Mutating a nanobody against an AtuA-like ferredoxin-fold protein

The starting design is a 117-residue nanobody that sits, mainly through its CDR2 and CDR3 loops, against helices and neighboring loops of an AtuA-like ferredoxin-fold domain-containing protein from Actinomycetes. The structures here are computed, and every statement about binding is inferred from them without any measurement.

Target sequence: MTIEAQETTLDVPLFRLAQARSGDKNDTSDITVFMTSRELFEWIEPRLTEQVVKEFMAPLVHGDVQRYLLPRLYAFKFVCHQALGGGGSSSLRGDNLGKSMASALLRWVATDVPSDLARTSPLFDGPPVPTPKVAVR

Starting nanobody: QVQLQESGGGLVQAGGSLRLSCAASGSTSGIVSMGWYRQAPGKQRELVAVILFEIIDYADSVKGRFTISRDNAKNTVYLQMDSLRPEDTAVYYCNAVAHRRGILSYWGQGTQVTVSS

Predicted starting complex, target first:
Amino acid sequence: MTIEAQETTLDVPLFRLAQARSGDKNDTSDITVFMTSRELFEWIEPRLTEQVVKEFMAPLVHGDVQRYLLPRLYAFKFVCHQALGGGGSSSLRGDNLGKSMASALLRWVATDVPSDLARTSPLFDGPPVPTPKVAVR
Amino acid sequence: QVQLQESGGGLVQAGGSLRLSCAASGSTSGIVSMGWYRQAPGKQRELVAVILFEIIDYADSVKGRFTISRDNAKNTVYLQMDSLRPEDTAVYYCNAVAHRRGILSYWGQGTQVTVSS
């Protein structure tokens, strides 16, 4: 008789569970997070809140974060106001910063994800997002 | 628990340079952001420079004069401050944000930078 292991949980970076893209206009950055399944979308919804995103992105986001649900796409759209240290057109790298905002949010770690649910993601075993190297010379 | 040790502050003439250092120790693997804030007398603490993963950003007032950088091997962030002005006079605080099972913010004790005219 084989005893099945007890359900376990994993702390999983969002890039293992979702894809994202972002853009900006003036001092606002919008980040859309596409979960890889309905079940993951439903699980993550009460956890990836406006408050969590605001706190995680806080060094770069000084205004409000508004979340919009796109349930047919299993997606969340976060509109982040007053993004980056100035207002208006003070963004350091328009297009590149927009891509970086999505990449940053994808490194948020979802805690206590049921392991069987996490492993349903086709991204679960994909390559990690590289850590940037910044050195003083 | 993360501990931040700042160094490099002091007195400098306008036009001069200083380099601040902030070494992180303890449970550093969860750090996602490090940066510098400053607070002048009678003013609110303000962002100076930040690194969040691959993103570097600066306050408008220091762009082109200050450079933030990181040495991952030493878990250390630096602030190179060039072309210093009297209005840069403040206590400079290192900040680290960690994300493991929640989001926690850690602060250094602060180091005084004084720029004389």
């Amino acid at each position: 008789m084989t005893i099945e292991a007890q359900e376990t949980t994993l702390d999983v970076p969002l890039f293992r569970l979702a894809q994202a893209r972002s853009g900006d206009k003036n001092d606002t950055s919008d980040i859309t997070v596409f979960m890889t399944s309905r079940e993951l979308f439903e699980w993550i919804e009460p956890r990836l809140t406006e408050q969590v995103v605001k706190e995680f992105m806080a060094p770069l986001v000084h205004g409000d974060v508004q979340r919009y649900l796109l349930p047919r796409l299993y997606a969340f759209k976060f509109v982040c106001h007053q993004a980056l240290g100035g207002g208006g057109s003070s963004s350091l790298r328009g297009d590149n910063l927009g891509k970086s905002m999505a990449s940053a949010l994808l490194r948020w770690v979802a805690t206590d994800v049921p392991s069987d649910l996490a492993r349903t993601s086709p991204l679960f075993d994909g390559p990690p997002v590289p850590t940037p190297k910044v050195a003083v010379r | 628990q993360v501990q931040l040790q700042e160094s490099g502050g002091g007195l400098v003439q306008a036009g001069g340079s200083l380099r601040l250092s902030c070494a992180a120790s303890g449970s550093t693997s969860g750090i996602v952001s490090m940066g510098w804030y400053r607070q002048a007398p009678g003013k609110q603490r303000e962002l100076v420079a930040v690194i969040l993963f691959e993103i570097i950003d600066y306050a408008d007032s220091v762009k082109g004069r200050f450079t933030i950088s990181r040495d991952n091997a030493k878990n250390t962030v630096y602030l190179q401050m060039d072309s210093l002005r009297p209005e840069d006079t403040a206590v400079y605080y290192c900040n680290a944000v960690a994300h493991r099972r929640g989001i926690l913010s850690y602060w250094g004790q602060g180091t005084q930078v004084t720029v004389s005219s």

Numbering runs sequentially along each chain, without an antibody numbering scheme. In CDR2, binder V50, L52, F53 and I55 cover a largely nonpolar patch that includes target F56, M57, P59, L60 and A104, while binder E54 pairs with target R107. In CDR3, binder H99 and R101 reach the target loop from W108 to D112. All mutations are in the binder, and each mutant is compared with the working design, the best one so far.

The first mutant is F53D/D57W. In CDR2, F53 rests against target F56, A104 and R107, while D57 touches target L84 and hydrogen bonds to the backbone of G85. The mutant ranks far worse and has no reliable placement on the target. Burying a carboxylate in place of an aromatic ring is probably costly, though the bulky tryptophan may contribute.

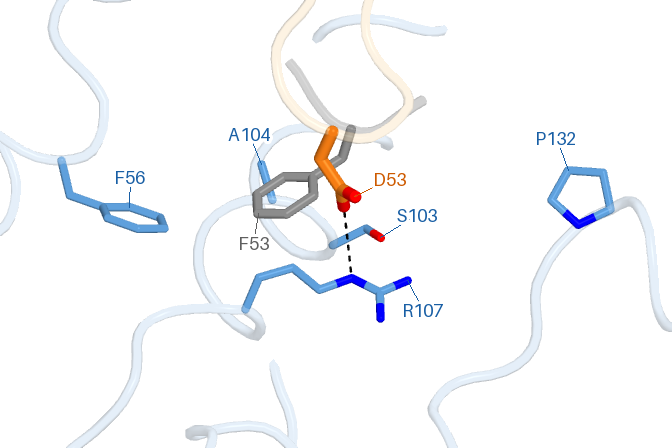
F53D near target F56, A104 and R107, with the old side chain in gray, the new one in orange and target residues in blue. Only one of the repeated predictions is pictured each time, with dashes for its possible hydrogen bonds; only those that persist from model to model count as bonds in the text.

Next comes I56K/R101H. Binder I56 in CDR2 has no consistent target contact, whereas R101 in CDR3 forms salt bridges with target D11 and D112 and lies against T111. The pair is predicted to be severely damaging, leaving the binding mode uncertain. Histidine is shorter than arginine and mostly uncharged, so lost salt bridges are a plausible cause.

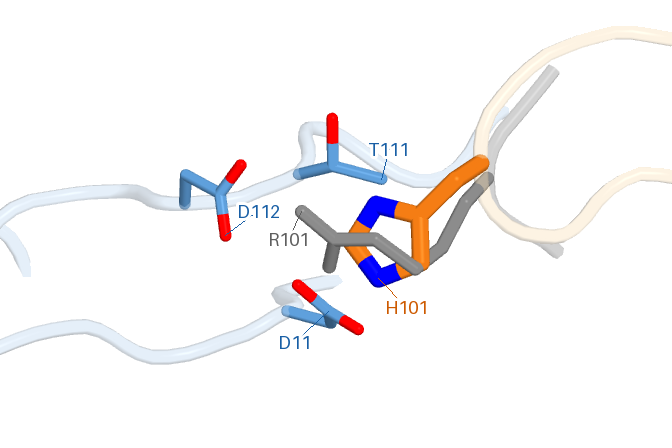
R101H beside target D11, T111 and D112.

F53E/R101Q replaces both the ring lying on target F56, A104 and R107 and the arginine paired with target D11 and D112. This mutant is expected to be a much weaker binder, and no dependable pose emerges. Either lost packing or lost charge pairing could account for that.

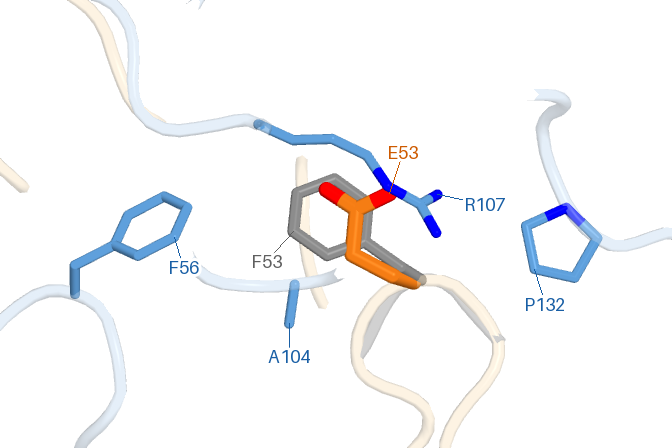
F53E, laid onto the earlier design's pose, with target F56, A104 and R107.

H99V changes a single CDR3 residue, a histidine that touches target F56, W108 and V109 and hydrogen bonds to the V109 backbone. It ranks far worse, with no settled complex. Valine is short and its side chain cannot hydrogen bond, which suggests that this position needs reach and a polar tip.

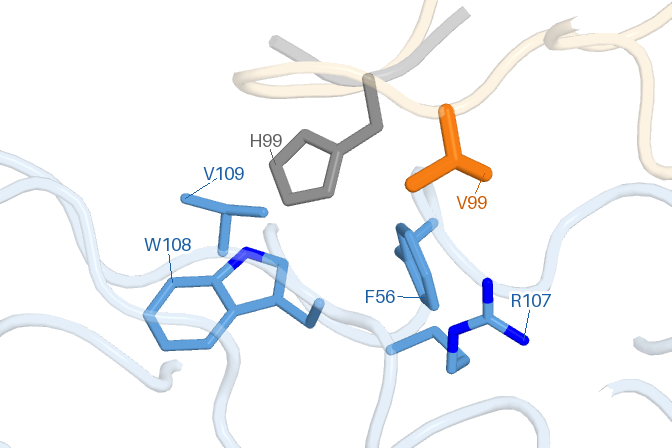
H99V near target F56, W108 and V109.

In I55R/D57K, two CDR2 residues become basic. I55 sits on target L60 and S100, and D57 on target L84 and the G85 backbone. The mutant is predicted to bind much more weakly and cannot be placed with confidence. Arginine may be a poor substitute for isoleucine against a leucine, but this pair cannot separate the two mutations.

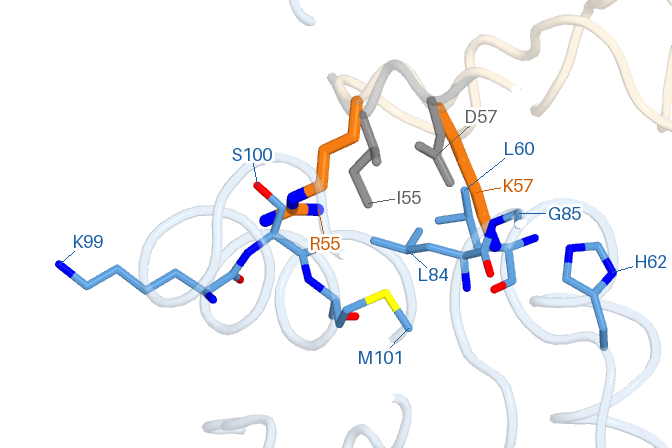
I55R/D57K, laid onto the earlier design's pose, with target L60, L84, G85 and S100.

F53M/E54Y alters the neighbors that share target R107: F53 packs against it and against target F56 and A104, and E54 forms a salt bridge with it. The ranking is far worse, and the pose is unresolved. Methionine is still nonpolar but lacks a flat ring, and tyrosine lacks the charge, so either could be responsible.

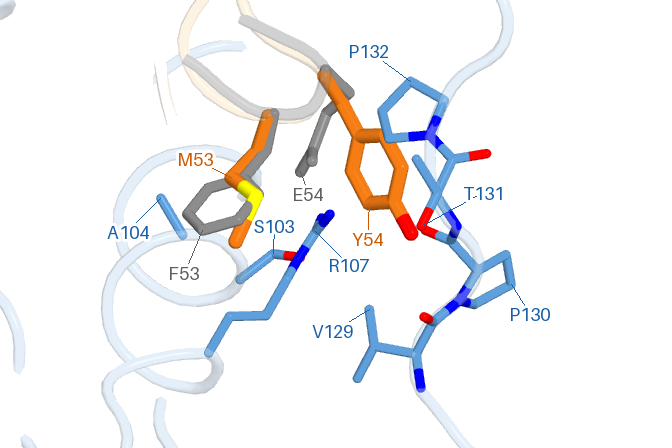
F53M/E54Y, laid onto the earlier design's pose, with target S103, A104, R107 and P132.

I103M exchanges one nonpolar CDR3 side chain for another, where the isoleucine leans on target E55 and F56. It is predicted to be tolerated, ranking about level with the working design, and is not kept. Methionine retains the contact with target F56 but not E55, and covering the ring may be enough.

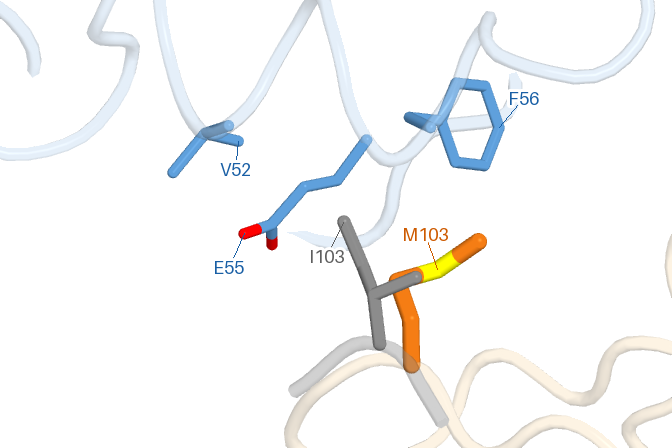
I103M beside target V52, E55 and F56.

F53R/E54Y again replaces the ring on target F56, A104 and R107 together with the glutamate that pairs with R107. A much weaker binder is expected, and no trustworthy pose is found. Removing a negative charge and adding a positive one beside a target arginine is a likely liability.

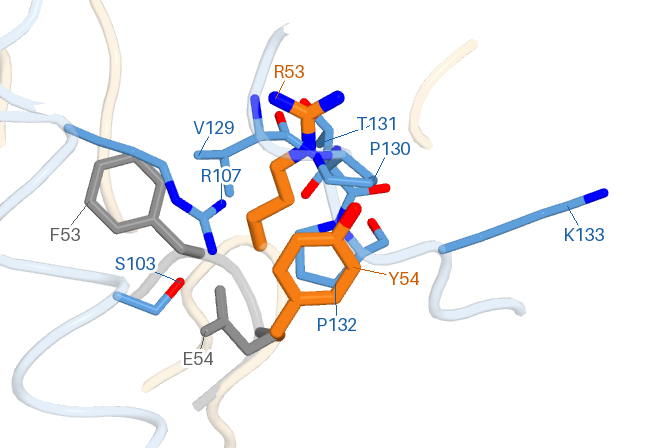
F53R/E54Y, laid onto the earlier design's pose, with target S103, R107 and P132.

E54Y/I56F leaves F53 in place, changing the salt bridge partner of target R107 and an isoleucine with no regular contact. This mutant ranks far worse and lacks a clear binding mode. E54Y has now appeared with several partners to the same effect, which casts suspicion on it, although it has not been tested alone.

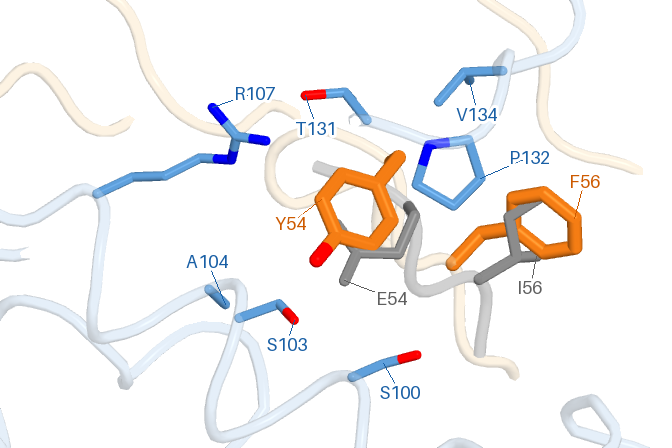
E54Y/I56F near target S100, S103, R107 and P132.

Y58F/R100G involves the edge of the interface. Y58 in CDR2 has no lasting target contact, and R100 in CDR3 only grazes target T111. The pair is predicted to be damaging, though less drastically than the earlier losses, and its pose is uncertain. The contacts do not explain this; glycine might loosen CDR3.

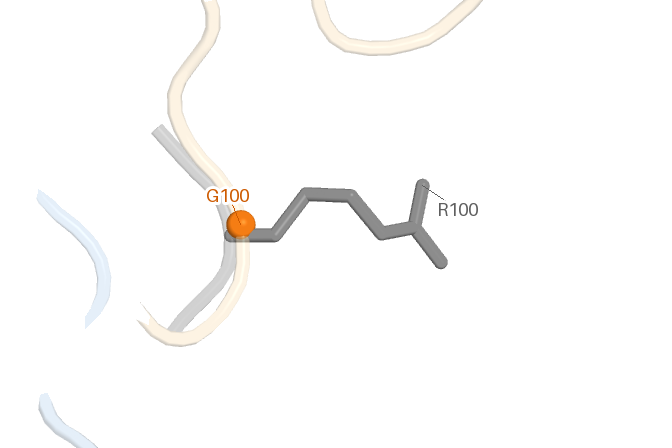
R100G, with no target residue close enough to be drawn.

In L52I/H99Q, the CDR2 leucine starts out against target M57 and L60, and the histidine against target F56, W108 and V109, with its hydrogen bond to the V109 backbone. The mutant ranks about the same and is not carried forward. The pose shifts: binder I52 touches only target L60, and Q99 leaves target F56 but keeps the rest, including the hydrogen bond. Binder I103 gains target V52, and D57 loses its bond to target G85. Glutamine apparently supplies the polar tip that valine lacks.

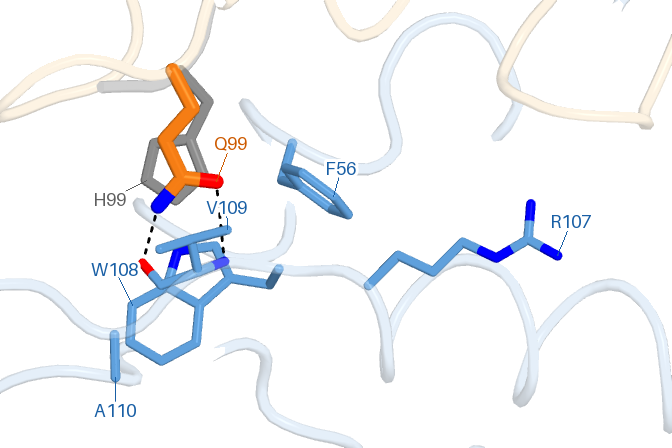
H99Q near target F56, W108 and V109.

S33Y/L52Y introduces two tyrosines. S33 in CDR1 just brushes target P59, and L52 nestles against target M57 and L60. Binding is predicted to be far weaker, with no convincing placement. The larger side chains may crowd the target helix and hold the rest of the interface apart.

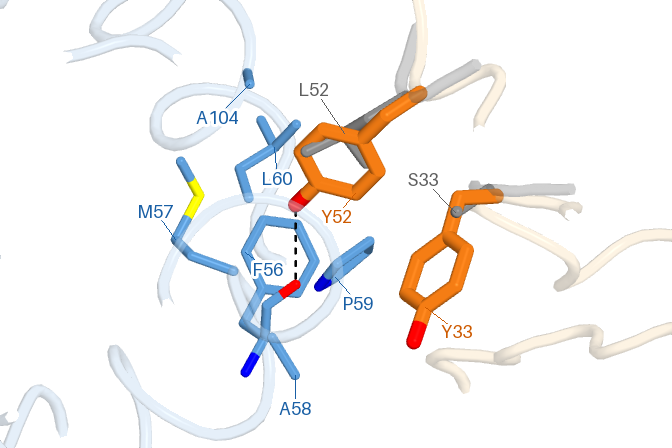
S33Y/L52Y facing target M57, P59 and L60.

D57L removes the charge from the residue that touches target L84 and bonds to the G85 backbone. The change is predicted to be tolerated, with no clear gain, so the working design stays. Leucine gives up the hydrogen bond and packs against target L60 as well as L84, perhaps an even trade.

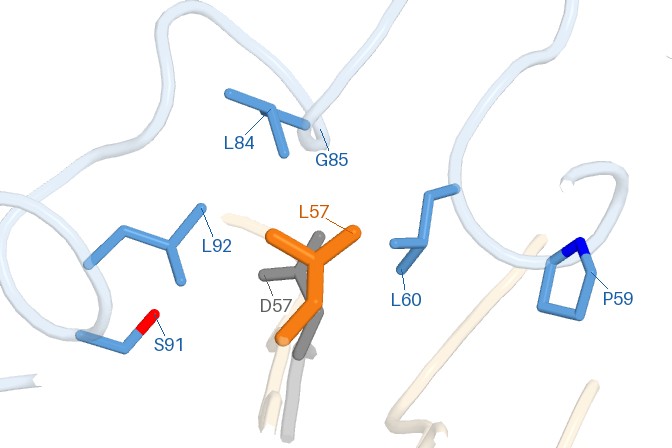
D57L near target L60, L84 and G85.

I56Y/R101N changes the isoleucine that makes no stable contact and the arginine that bridges target D11 and D112. It ranks far worse, without a reliable pose. Asparagine is short and neutral, and the result fits a need for positive charge here, with the caution that R101 has only been changed alongside other residues.

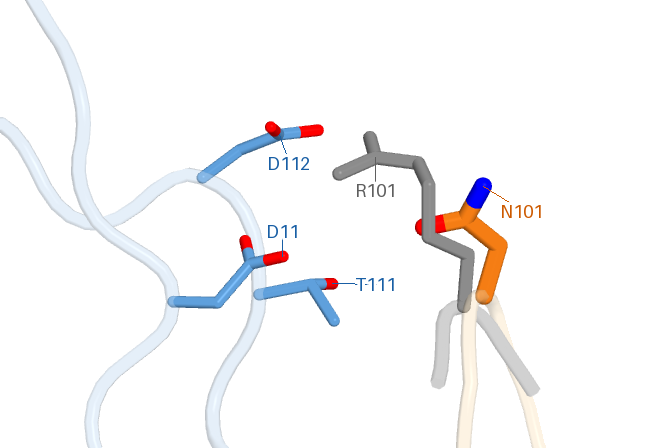
R101N beside target D11, T111 and D112.

D57K/I103M combines two mutations seen before, replacing the aspartate at target L84 and G85 and the isoleucine on target E55 and F56. The mutant ranks better and becomes the working design. In a shifted pose, K57 lies along target L60 and L84, and M103 touches target F56. Lysine's long carbon chain can plausibly cover the leucines while keeping its charge exposed. Since I103M alone makes little difference, the gain may come from the lysine or from the combination. It also points to I55R as the likelier problem in I55R/D57K.

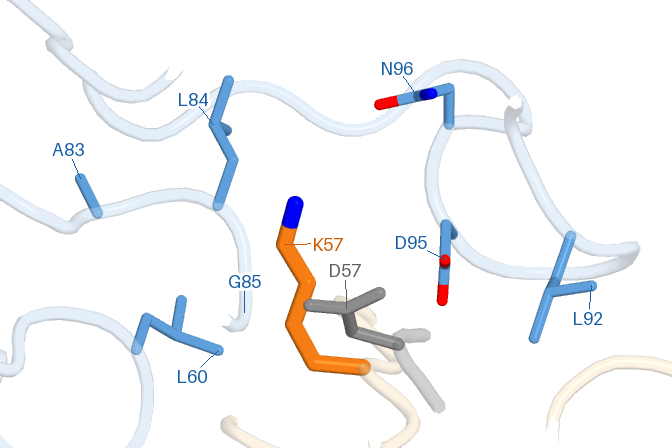
D57K near target L60, L84 and G85.

On this background comes Y58N/V97R. Y58 now lightly touches target G85 and D95, and V97 in CDR3 has no persistent target contact. The pair is predicted to be strongly advantageous, and both mutations join the working design. R97 hydrogen bonds to the backbone of target E55, N58 makes no regular contact, and binder I55 gains target M101. Arginine's reach to the target helix is an attractive explanation, but removing the tyrosine may also matter.

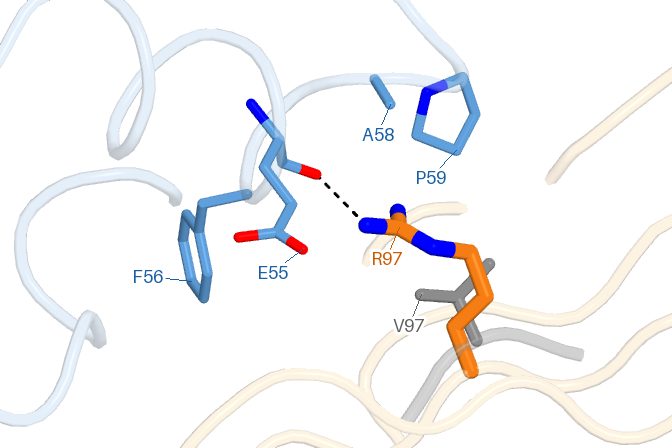
V97R beside target E55, F56, A58 and P59.

H99Q is now tried alone, replacing the histidine that still contacts target F56, W108 and V109 and bonds to the V109 backbone. It is expected to be a stronger binder and is kept. Q99 preserves the hydrogen bond and packing at target V109 while leaving F56 and W108, and binder V32 in CDR1 now meets target F56. The slimmer glutamine may let CDR1 settle closer. Its neutral showing alongside L52I could reflect that partner or the different background.

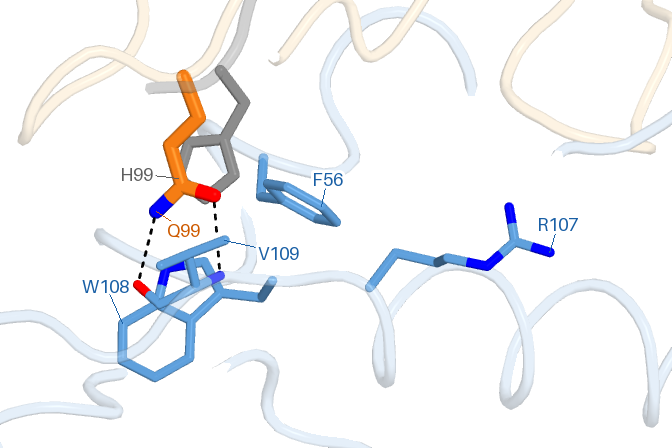
H99Q with target F56, R107, W108 and V109.

L52F/R97I changes two residues that both touch target P59 in the working design. L52 also contacts target M57 and L60, and R97 bonds to the backbone of target E55 and F56. The mutant is predicted to bind more weakly and is set aside. The pose shifts, with binder F52 adding target F56 and A104, while I97 scarcely reaches P59. Binder Q99 takes over contact with target F56 from V32, and K57 loses a hydrogen bond to the target P59 backbone. The extra aromatic packing seemingly fails to repay the lost hydrogen bonds, though the ring itself may cause the shift.

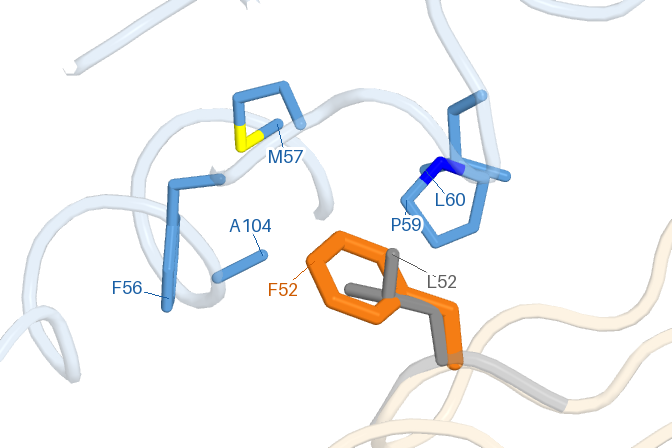
L52F among target F56, M57, P59, L60 and A104.

The best design overall carries D57K/Y58N/V97R/H99Q/I103M. It ranks far better than the start, and its interface is predicted with confidence.

Final nanobody: QVQLQESGGGLVQAGGSLRLSCAASGSTSGIVSMGWYRQAPGKQRELVAVILFEIIKNADSVKGRFTISRDNAKNTVYLQMDSLRPEDTAVYYCNARAQRRGMLSYWGQGTQVTVSS

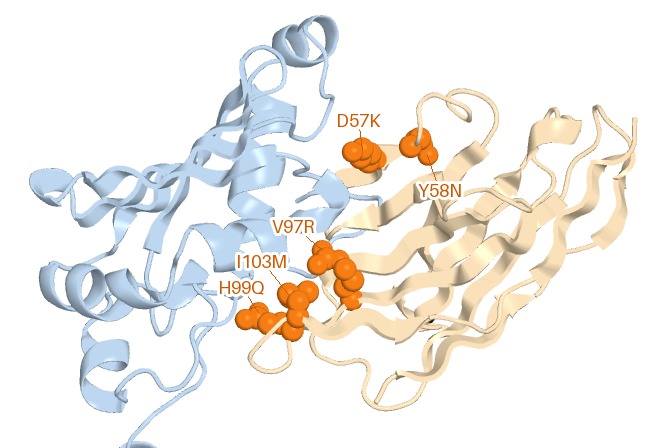
The final complex, with the target in pale blue, the binder in pale orange and side chains that differ from the start as orange spheres.

The predictions favor a nonpolar core of binder V32, V50, L52, F53, I55 and M103 over target F56, M57, P59, L60, M101 and A104. That means a medium aliphatic residue at binder position 52, an aromatic ring at 53, a nonpolar branch at 55, and methionine or isoleucine at 103.

Around this core they favor long polar side chains, several of which reach the target's backbone. Binder R97 bonds to target E55 and F56, and Q99 to target V109. Binder K57 covers target L60 and L84 while bonding to the P59 backbone and to H62. Binder R101 supplies positive charge for target D11 and D112. Glutamate remains the choice at binder position 54, although in the final model it bonds to target S103 and packs against S100 and P132 in place of the original salt bridge.

The predictions disfavor charge at binder positions 53 and 55, tyrosine at 54, aromatic bulk at 52, and short or neutral replacements for R97 and R101, all on the evidence of paired mutations. The most direct lesson comes from binder position 99, where single mutations favor a hydrogen-bonding side chain, glutamine in particular, and argue against a short nonpolar one.